# Antibody recognition of citrate lyase acyl carrier protein

The starting design was an antibody Fv modelled against the bacterial citrate lyase acyl carrier protein.

Target sequence: MKIQKKAHAGTLESGDVLVTVMPSDTLTIEIQSPVVRQFGDAIERSARDVLDAMNIRQGAIHLDDQGALDCTLRARLHTAISRALMEEDDTADPSGKDGNTVVMTE

Starting heavy and light chains: VH: EVQLQQSGPELVKPGASVKMSCKASGYTFTDYSMNWVKQSHGKSLEWIGRILPSAGDTFYNQKFKGKATLTVDKSSRTAHMELRSLTSADSALYFCVRPGSSYNKYFAYWGQGTTVTVSS VL: DILLTQSPAILSVSPGERVSFSCRASQSIYDNLHWYQQRTNGSPRLVIKYADDLESGIPSRFSGSGSGTDFTLSINSVESEDIADYYCQQSLTFPLTFGGGTKLEIK

This is the structural model for those sequences.
């Protein structure tokens, strides 16, 4: 499967992660986190585990982590992917690029 | 082996636009963001923004929103930056830069820079 | 935005002396601080990553220290090839920001 549209889940609040997923011909992950020196590999591995479990082979993923627990990261990524696989009304939020801050209402 | 080769110097008039290029080699272009940095006449460095070549997704420093536009051509492994509505304040040296990894945001590789001179 | 303040603007030392460059962040950036060297007519070159991690190929006379808001780059015995401008950069959050630079001169 592949990401068909841009979608988001999570927030920039402390203890959360804002996940953005986007269509792409390749599978790439970008991570922003205060703990990347210590945990960058672990965060990337957790994200890849979710992508593998959902059979996602193509897409671009941005993780903006504010100290999320592993379970929170996995849940937000799963939700963002599920939203991006929907065929119905476009839920993409153009405000995702304004002010360099993205907040999902769901 | 990683190389970022930038286009040559530009002399342009106020109000015009300029588009510069950064050709990448020695690595998988879609695995890393491409970032752009402005250096004003040997002064401090300013991060302009970054593009994810895989998706074309951009994130701009607010100071440069409306001024700079970042794009990529994946087939030629080339990143572009366009500066619009040029003024003398845009006269600077512009670098393309690649981070250390998907999460290491130190700038491991720098292009040689493109000089933009805005002159009437 | 996270402001990085470098001081002093100019350091003037004799060959063989120890020199230290200061970078102060407007808020804690933990260890997300990196140092660059830029020689005249050159591109910046990564020297130290994550406050204290020496980049491969950089001479061992360079070292870094600090965390939180106060960071130091040191050269324990300055050589003539070290004449350059030095910049700090934070990677904690977008926008990524740089300090104003410190020029190293040899007397």
């Amino acid at each position: 499967m592949k990401i068909q549209k841009k979608a988001h889940a999570g927030t920039l609040e402390s203890g959360d992660v804002l996940v953005t997923v986007m269509p792409s011909d390749t599978l790439t992950i970008e991570i922003q986190s205060p703990v990347v020196r210590q945990f960058g590999d672990a965060i990337e591995r957790s994200a890849r585990d979710v992508l593998d479990a959902m059979n996602i082979r193509q897409g671009a993923i941005h993780l903006d982590d504010q100290g999320a627990l592993d379970c929170t990261l996995r849940a937000r990524l799963h939700t963002a992917i599920s939203r991006a696989l929907m065929e119905e009304d476009d839920t993409a939020d153009p405000s995702g690029k304004d002010g360099n801050t993205v907040v999902m209402t769901e | 082996e990683v190389q970022l080769q930038q286009s040559g110097p530009e002399l342009v008039k106020p109000g015009a636009s300029v588009k510069m290029s950064c050709k990448a080699s020695g690595y998988t272009f879609t695995d890393y963001s491409m970032n752009w940095v402005k250096q004003s006449h040997g002064k401090s460095l300013e991060w302009i923004g970054r593009i994810l070549p895989s998706a074309g997704d951009t994130f701009y420093n607010q100071k440069f929103k409306g001024k700079a536009t970042l794009t990529v051509d994946k087939s030629s492994r080339t990143a572009h930056m366009e500066l619009r509505s040029l003024t003398s304040a845009d006269s600077a040296l512009y670098f393309c830069v690649r981070p250390g990894s998907s999460y290491n945001k130190y700038f491991a590789y720098w292009g040689q820079g493109t000089t933009v001179t805005v002159s009437s | 935005d996270i402001l990085l303040t470098q001081s002093p603007a100019i350091l003037s030392v004799s060959p063989g002396e120890r020199v230290s460059f200061s970078c102060r962040a407007s808020q804690s950036i933990y260890d997300n601080l990196h140092w660059y060297q830029q020689r005249t007519n050159g591109s910046p070159r990564l020297v130290i990553k994550y406050a204290d991690d020496l980049e491969s190929g950089i001479p061992s006379r360079f070292s870094g220290s600090g965390s939180g808001t106060d960071f130091t780059l040191s050269i324990n015995s300055v050589e003539s090839e070290d004449i350059a401008d030095y910049y700090c950069q934070q990677s904690l959050t977008f926008p990524l920001t740089f300090g104003g630079g410190t020029k190293l001169e040899i007397k």

Every structure and effect described here came from a computational assessment of the interface, not from measurement. Numbering runs sequentially along each chain and follows no antibody scheme.

The heavy chain's CDR-H2 lay across the target's strands, where heavy R50 formed a salt bridge with target E30 and heavy S54 hydrogen-bonded to target S24 and T28. In CDR-H3, heavy S102 paired backbone to backbone with target I31, while heavy Y103 reached the helix carrying target V36, G40 and D41. The light chain covered the target's stretch from Q32 to Q38. Each variant was compared with the parent sequence, meaning the best design up to that point.

## The rim near target P34 and M22

Light Y30L replaced a CDR-L1 tyrosine that rested on target P34. The substitution was predicted to be beneficial and entered the parent sequence. Leucine kept the contact, suggesting that a nonpolar side chain sufficed against the proline ring. A distant salt bridge between heavy K74 and target D25 disappeared, and the contacts did not explain the gain.

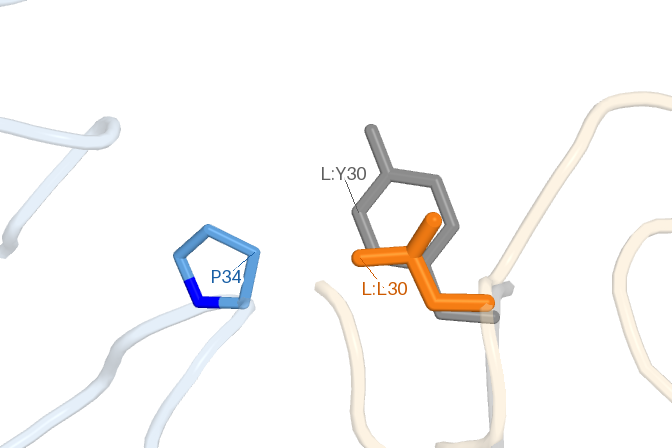
Light Y30L beside target P34, with the old side chain in gray, the new one in orange and target residues in blue. Here and below, any dashes link polar atoms that lie close in one sampled model; the discussion ignores those that don't recur across predictions.

Heavy A55S was combined with light L92N. The alanine had packed against target M22, while the leucine had covered target P34 and hydrogen-bonded through its backbone to target Q32. Together they were predicted to be deleterious. The serine still met M22 and the asparagine kept the backbone bond, but the packing on P34 was gone. Both put polar groups beside nonpolar surfaces, so either could have been responsible.

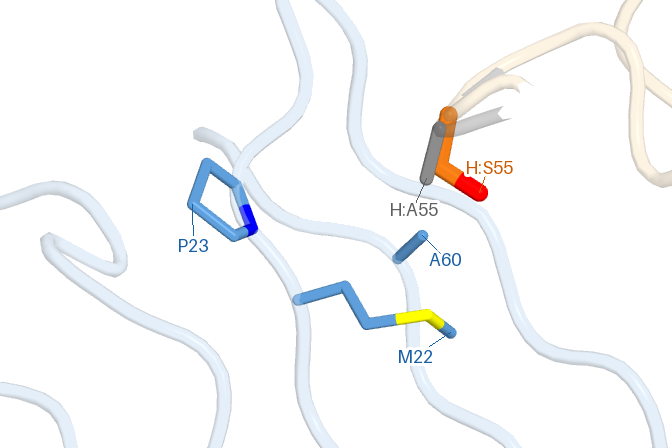
Heavy A55S with target M22, P23 and A60.

Heavy F59T shortened a CDR-H2 residue that only grazed target T101. The predicted effect was neutral. Threonine made no lasting contact, and heavy L52 and K105 stopped packing on target E30, apparently at little cost.

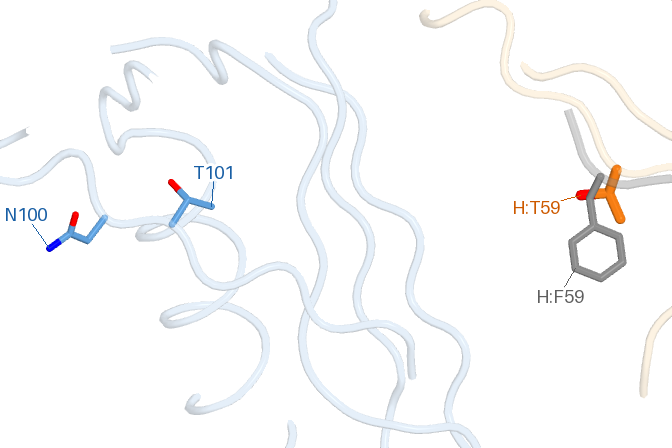
Heavy F59T near target N100 and T101.

## The R37 helix and the flanks of CDR-H2

Light Y50W was paired with light F94Y. The original tyrosine lay against target V36 and R37, with a backbone hydrogen bond to R37, whereas the phenylalanine merely brushed target Q32. This variant was predicted to be strongly deleterious, and no reliable binding geometry emerged. Tryptophan may have fitted the helix poorly, but the added hydroxyl at light position 94 could not be excluded.

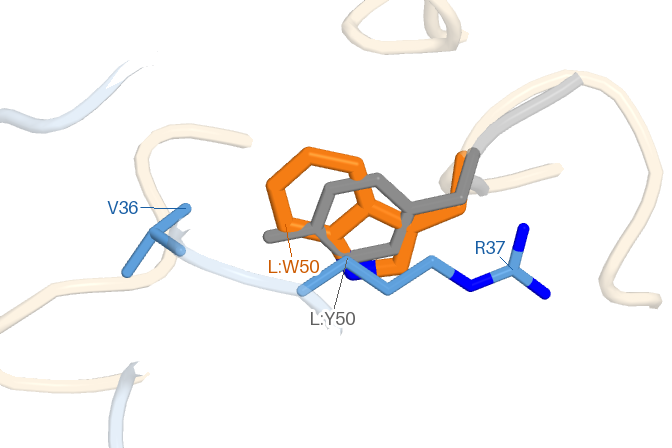
Light Y50W against target V36 and R37.

Heavy S54L and heavy F59N were introduced together. The serine had packed on target T28 and hydrogen-bonded to it, with its backbone bonded to target S24; the phenylalanine had scarcely reached target T101. A strongly deleterious effect was predicted, and the antibody could not be placed with confidence. The closely engaged serine was the likelier cause, although this pair alone could not establish that.

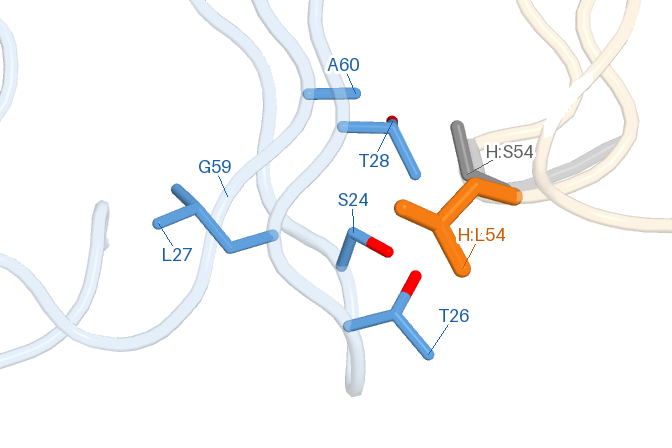
Heavy S54L, laid onto the parent's pose, among target S24, T26, T28 and A60.

Light D52N removed the charge from an aspartate that formed a salt bridge with target R37. It was predicted to be neutral. Asparagine hydrogen-bonded to the same arginine, so a polar partner of similar size seemed adequate. The parent sequence kept aspartate.

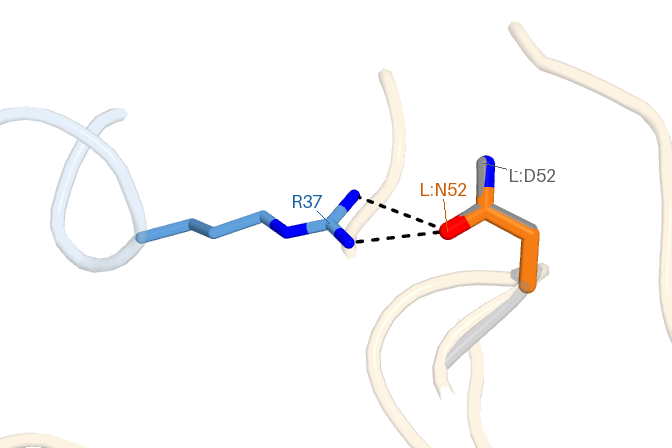
Light D52N facing target R37.

Heavy F59N, on its own, replaced the ring that skimmed target T101. The prediction was neutral, and asparagine found no stable partner on the target. This tolerance pointed to heavy S54L as the source of the earlier pair's loss.

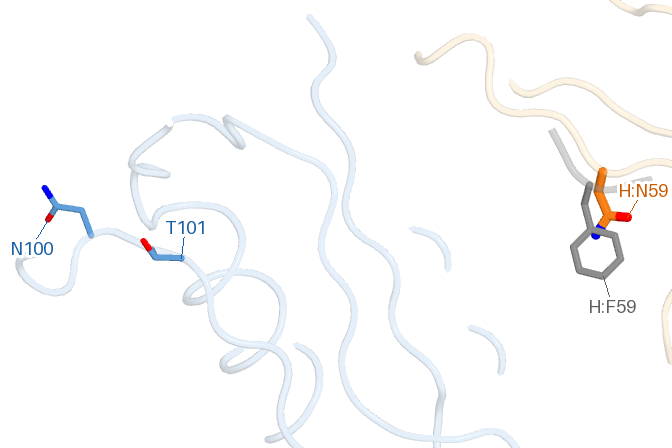
Heavy F59N near target N100 and T101.

Light D31E and light D53E lengthened neighbouring acidic side chains. Light D31 had formed a salt bridge with target R37 and a hydrogen bond with target Q38, while light D53 had hardly touched R37. The pair was predicted to be beneficial, and both were carried forward. Light E31 now packed against R37 and still bonded to Q38, while light E53 took up a salt bridge with R37. The extra reach probably let the acids surround the arginine more comfortably, though their separate contributions were unknown.

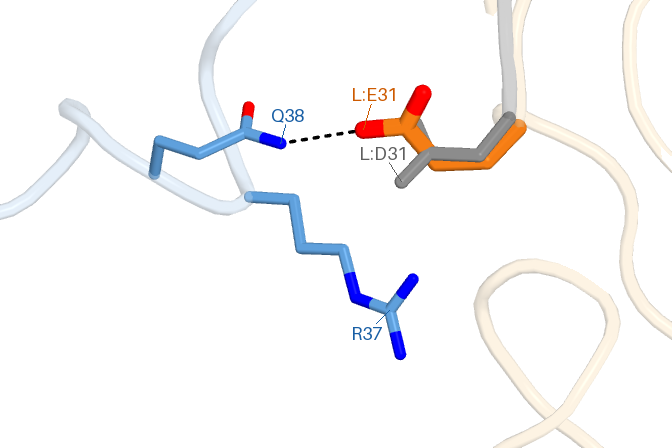
Light D31E with target R37 and Q38.

## Side-chain fit on the strands and helix

Heavy L52F enlarged a leucine that packed against target E30. The substitution was predicted to be deleterious. Yet the ring spread over target T28, E30 and H62, heavy D57 gained packing and a hydrogen bond with H62, and heavy S102 bonded to the backbone of target I29. These additions did not account for the decline, a reminder that more contact need not mean a better fit.

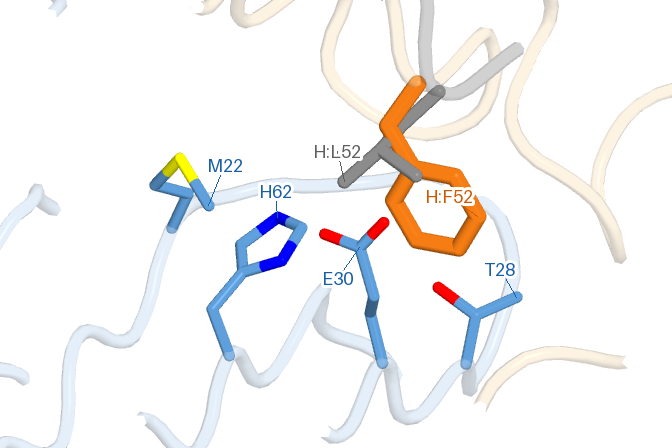
Heavy L52F among target M22, T28, E30 and H62.

Light Y50N removed the aromatic ring lying on target V36 and R37. It proved deleterious in the prediction. The backbone hydrogen bond to R37 survived, but packing on both residues vanished. Tyrosine's broad face probably suited the valine and the arginine's long side chain in a way that a small amide could not.

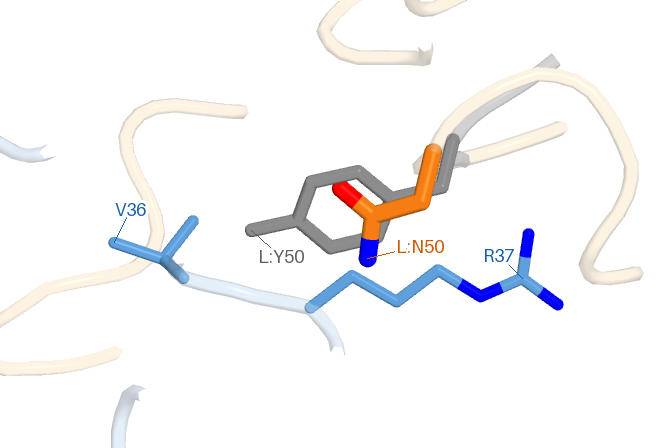
Light Y50N beside target V36 and R37.

Heavy F59Y added a hydroxyl to a ring that, in this parent sequence, had no persistent target contact. The variant was predicted to be neutral. Tyrosine also stayed clear of the target, consistent with a peripheral position indifferent to the side chains tried.

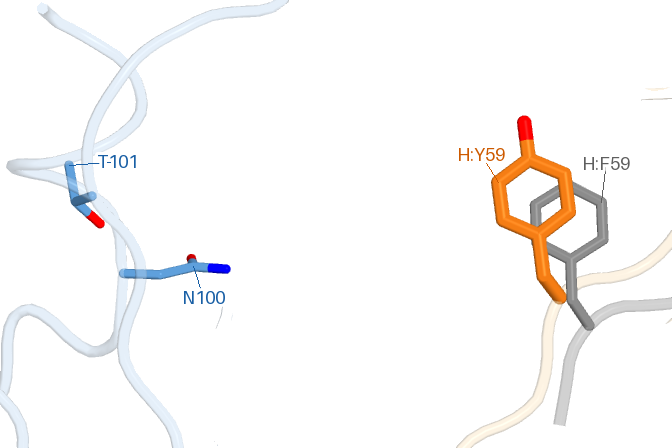
Heavy F59Y near target N100 and T101.

## The polar contacts of the heavy chain

Heavy S54A and heavy D57G trimmed the serine bonded to target S24 and T28 and the aspartate lying against target M22. The combination was predicted to be strongly deleterious, leaving no dependable model of the complex. Alanine lacks the hydroxyl that could bond to T28, while glycine offers M22 no side chain and may loosen the loop. The cost could not be divided between them.

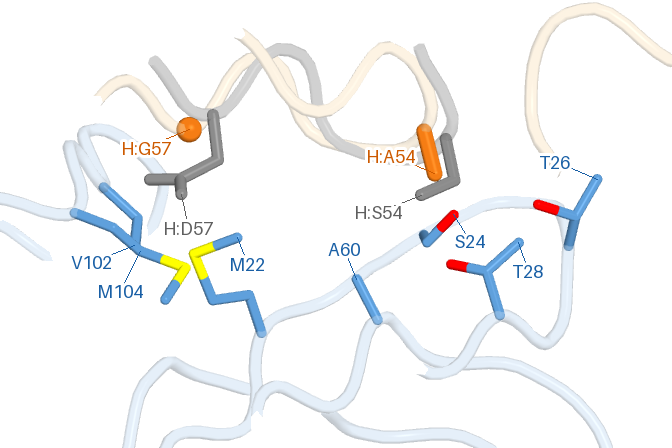
Heavy S54A and D57G with target residues including M22, S24 and T28.

Heavy S54N accompanied heavy K105I. Besides the serine's bonds to target S24 and T28, this involved a lysine that packed on target E30 and hydrogen-bonded to the backbone of target I31. The predicted effect was strongly deleterious, and the binding orientation became uncertain. Asparagine may have been unable to mimic the shorter serine, and isoleucine has no side-chain donor for I31; either might have mattered.

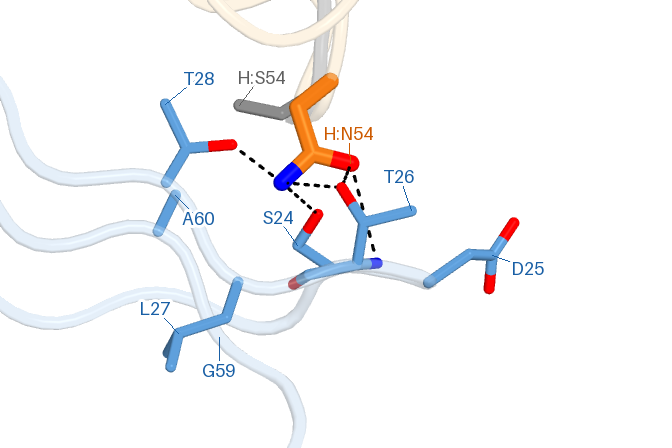
Heavy S54N among target residues including S24, T26 and T28.

Heavy T30N and heavy R50Y altered a threonine resting on target T26 and the arginine salt-bridged to target E30. For this pair, a strongly deleterious effect was predicted. Asparagine only skirted target T26 and T28, and tyrosine made glancing contact with target E30 and H62. Heavy K105 exchanged its packing on E30 for a salt bridge, and light F94 settled on target Q32, evidently without compensating. Losing the arginine's charge pairing was a plausible cause, but it was not isolated.

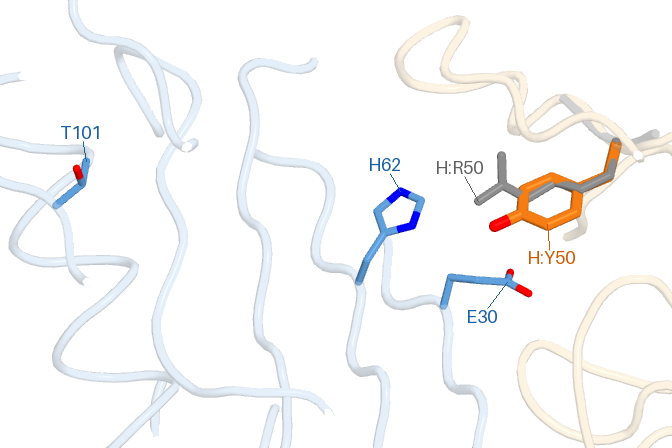
Heavy R50Y with target E30, H62 and T101.

Heavy S54V changed only the serine that engaged target S24 and T28. It was predicted to be strongly deleterious, with no trustworthy placement of the antibody. Serine's importance therefore did not depend on a second substitution. The similar outcomes with leucine, alanine and asparagine, though all in pairs, fitted the inference that this site required both small size and a hydroxyl.

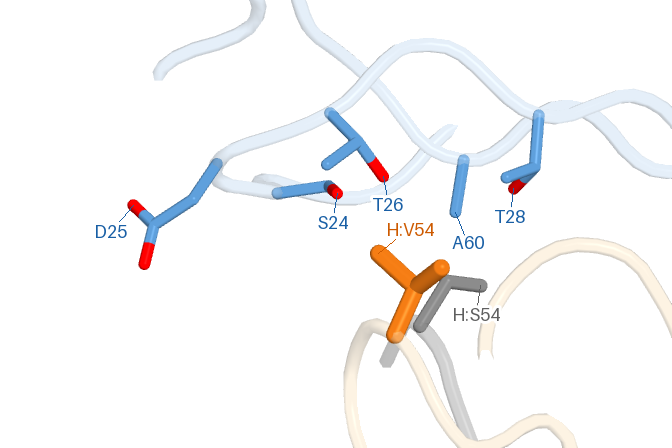
Heavy S54V among target S24, D25, T26, T28 and A60.

## The light chain from target Q32 to R37

Light N32E and light D52E replaced an asparagine hydrogen-bonded to the backbone of target P34 and the aspartate paired with target R37. The prediction was strongly deleterious, and the complex had no well-defined arrangement. Glutamate cannot ordinarily donate a hydrogen bond to a proline carbonyl, and the substitutions may also have crowded an already acidic patch. Neither was tested alone.

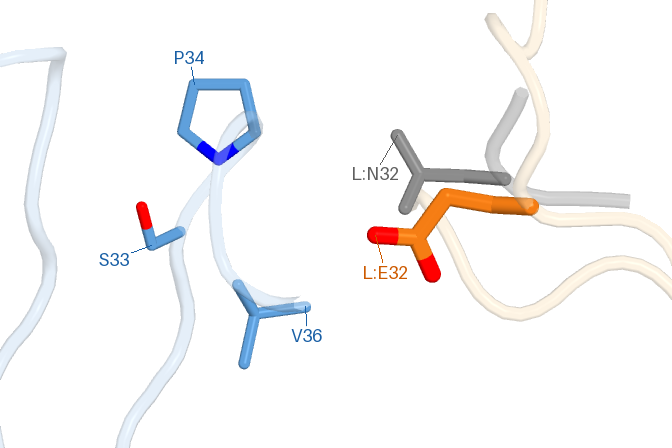
Light N32E near target S33, P34 and V36.

Light L92F and light P95L both fell in CDR-L3. The leucine had packed on target P34 and bonded through its backbone to target Q32; the proline had no consistent target contact. This variant was predicted to be strongly beneficial, and both substitutions were adopted. Phenylalanine preserved the leucine's interactions, and the new leucine remained off the target. Nearby, light F94 now packed on target Q32 and H62, while heavy D57 gained a salt bridge with target K6. An aromatic ring may have suited P34, or removing proline may have let the loop settle differently; the pair did not distinguish these explanations.

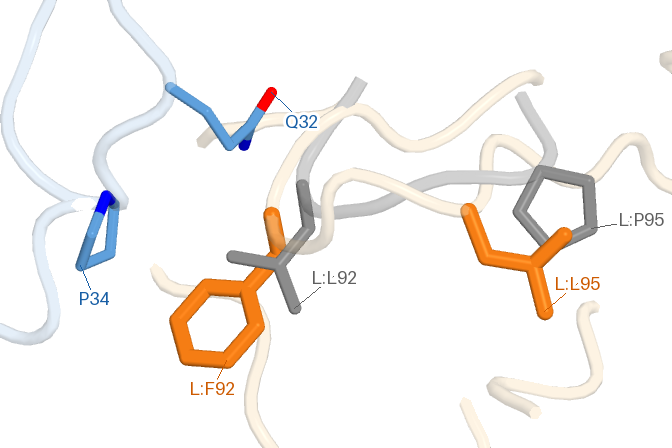
Light L92F and P95L with target Q32 and P34.

## What the predictions favor

The best design carried light Y30L, D31E, D53E, L92F and P95L, with the heavy chain unchanged. It was predicted to be far better than the start, and its interface was modelled with confidence.

Final sequence: VH: EVQLQQSGPELVKPGASVKMSCKASGYTFTDYSMNWVKQSHGKSLEWIGRILPSAGDTFYNQKFKGKATLTVDKSSRTAHMELRSLTSADSALYFCVRPGSSYNKYFAYWGQGTTVTVSS VL: DILLTQSPAILSVSPGERVSFSCRASQSILENLHWYQQRTNGSPRLVIKYADELESGIPSRFSGSGSGTDFTLSINSVESEDIADYYCQQSFTFLLTFGGGTKLEIK

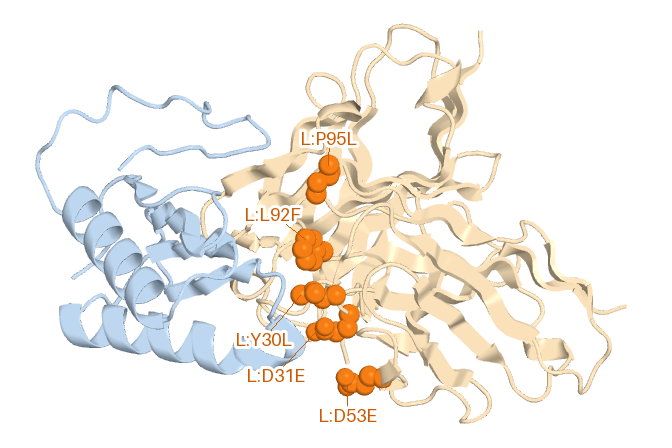
The whole final complex, with the target in pale blue, the binder in pale orange and side chains differing from the start as orange spheres.

On the target's strands, the predictions favored a small hydroxyl-bearing residue, heavy S54, at target T28, and leucine over phenylalanine at heavy position 52. Less directly, they supported a positive heavy R50 opposite target E30. Heavy S102 and K105 held the backbone of target I31, and heavy Y103 covered the helix, although none was varied alone. Heavy position 59 tolerated every replacement tried.

On the light-chain side, the predictions favored tyrosine at light position 50 over target V36 and R37, with glutamates at light positions 31 and 53 and aspartate or asparagine at 52 around R37. Target P34 was best served by a hydrogen-bond donor, light N32, and nonpolar neighbours, including light F92 in combination with L95. The changes to avoid were replacing heavy S54, stripping the ring from light Y50, enlarging heavy L52 and, on the evidence of paired substitutions only, removing the charge of heavy R50 or placing polar or acidic replacements at light positions 92 and 32.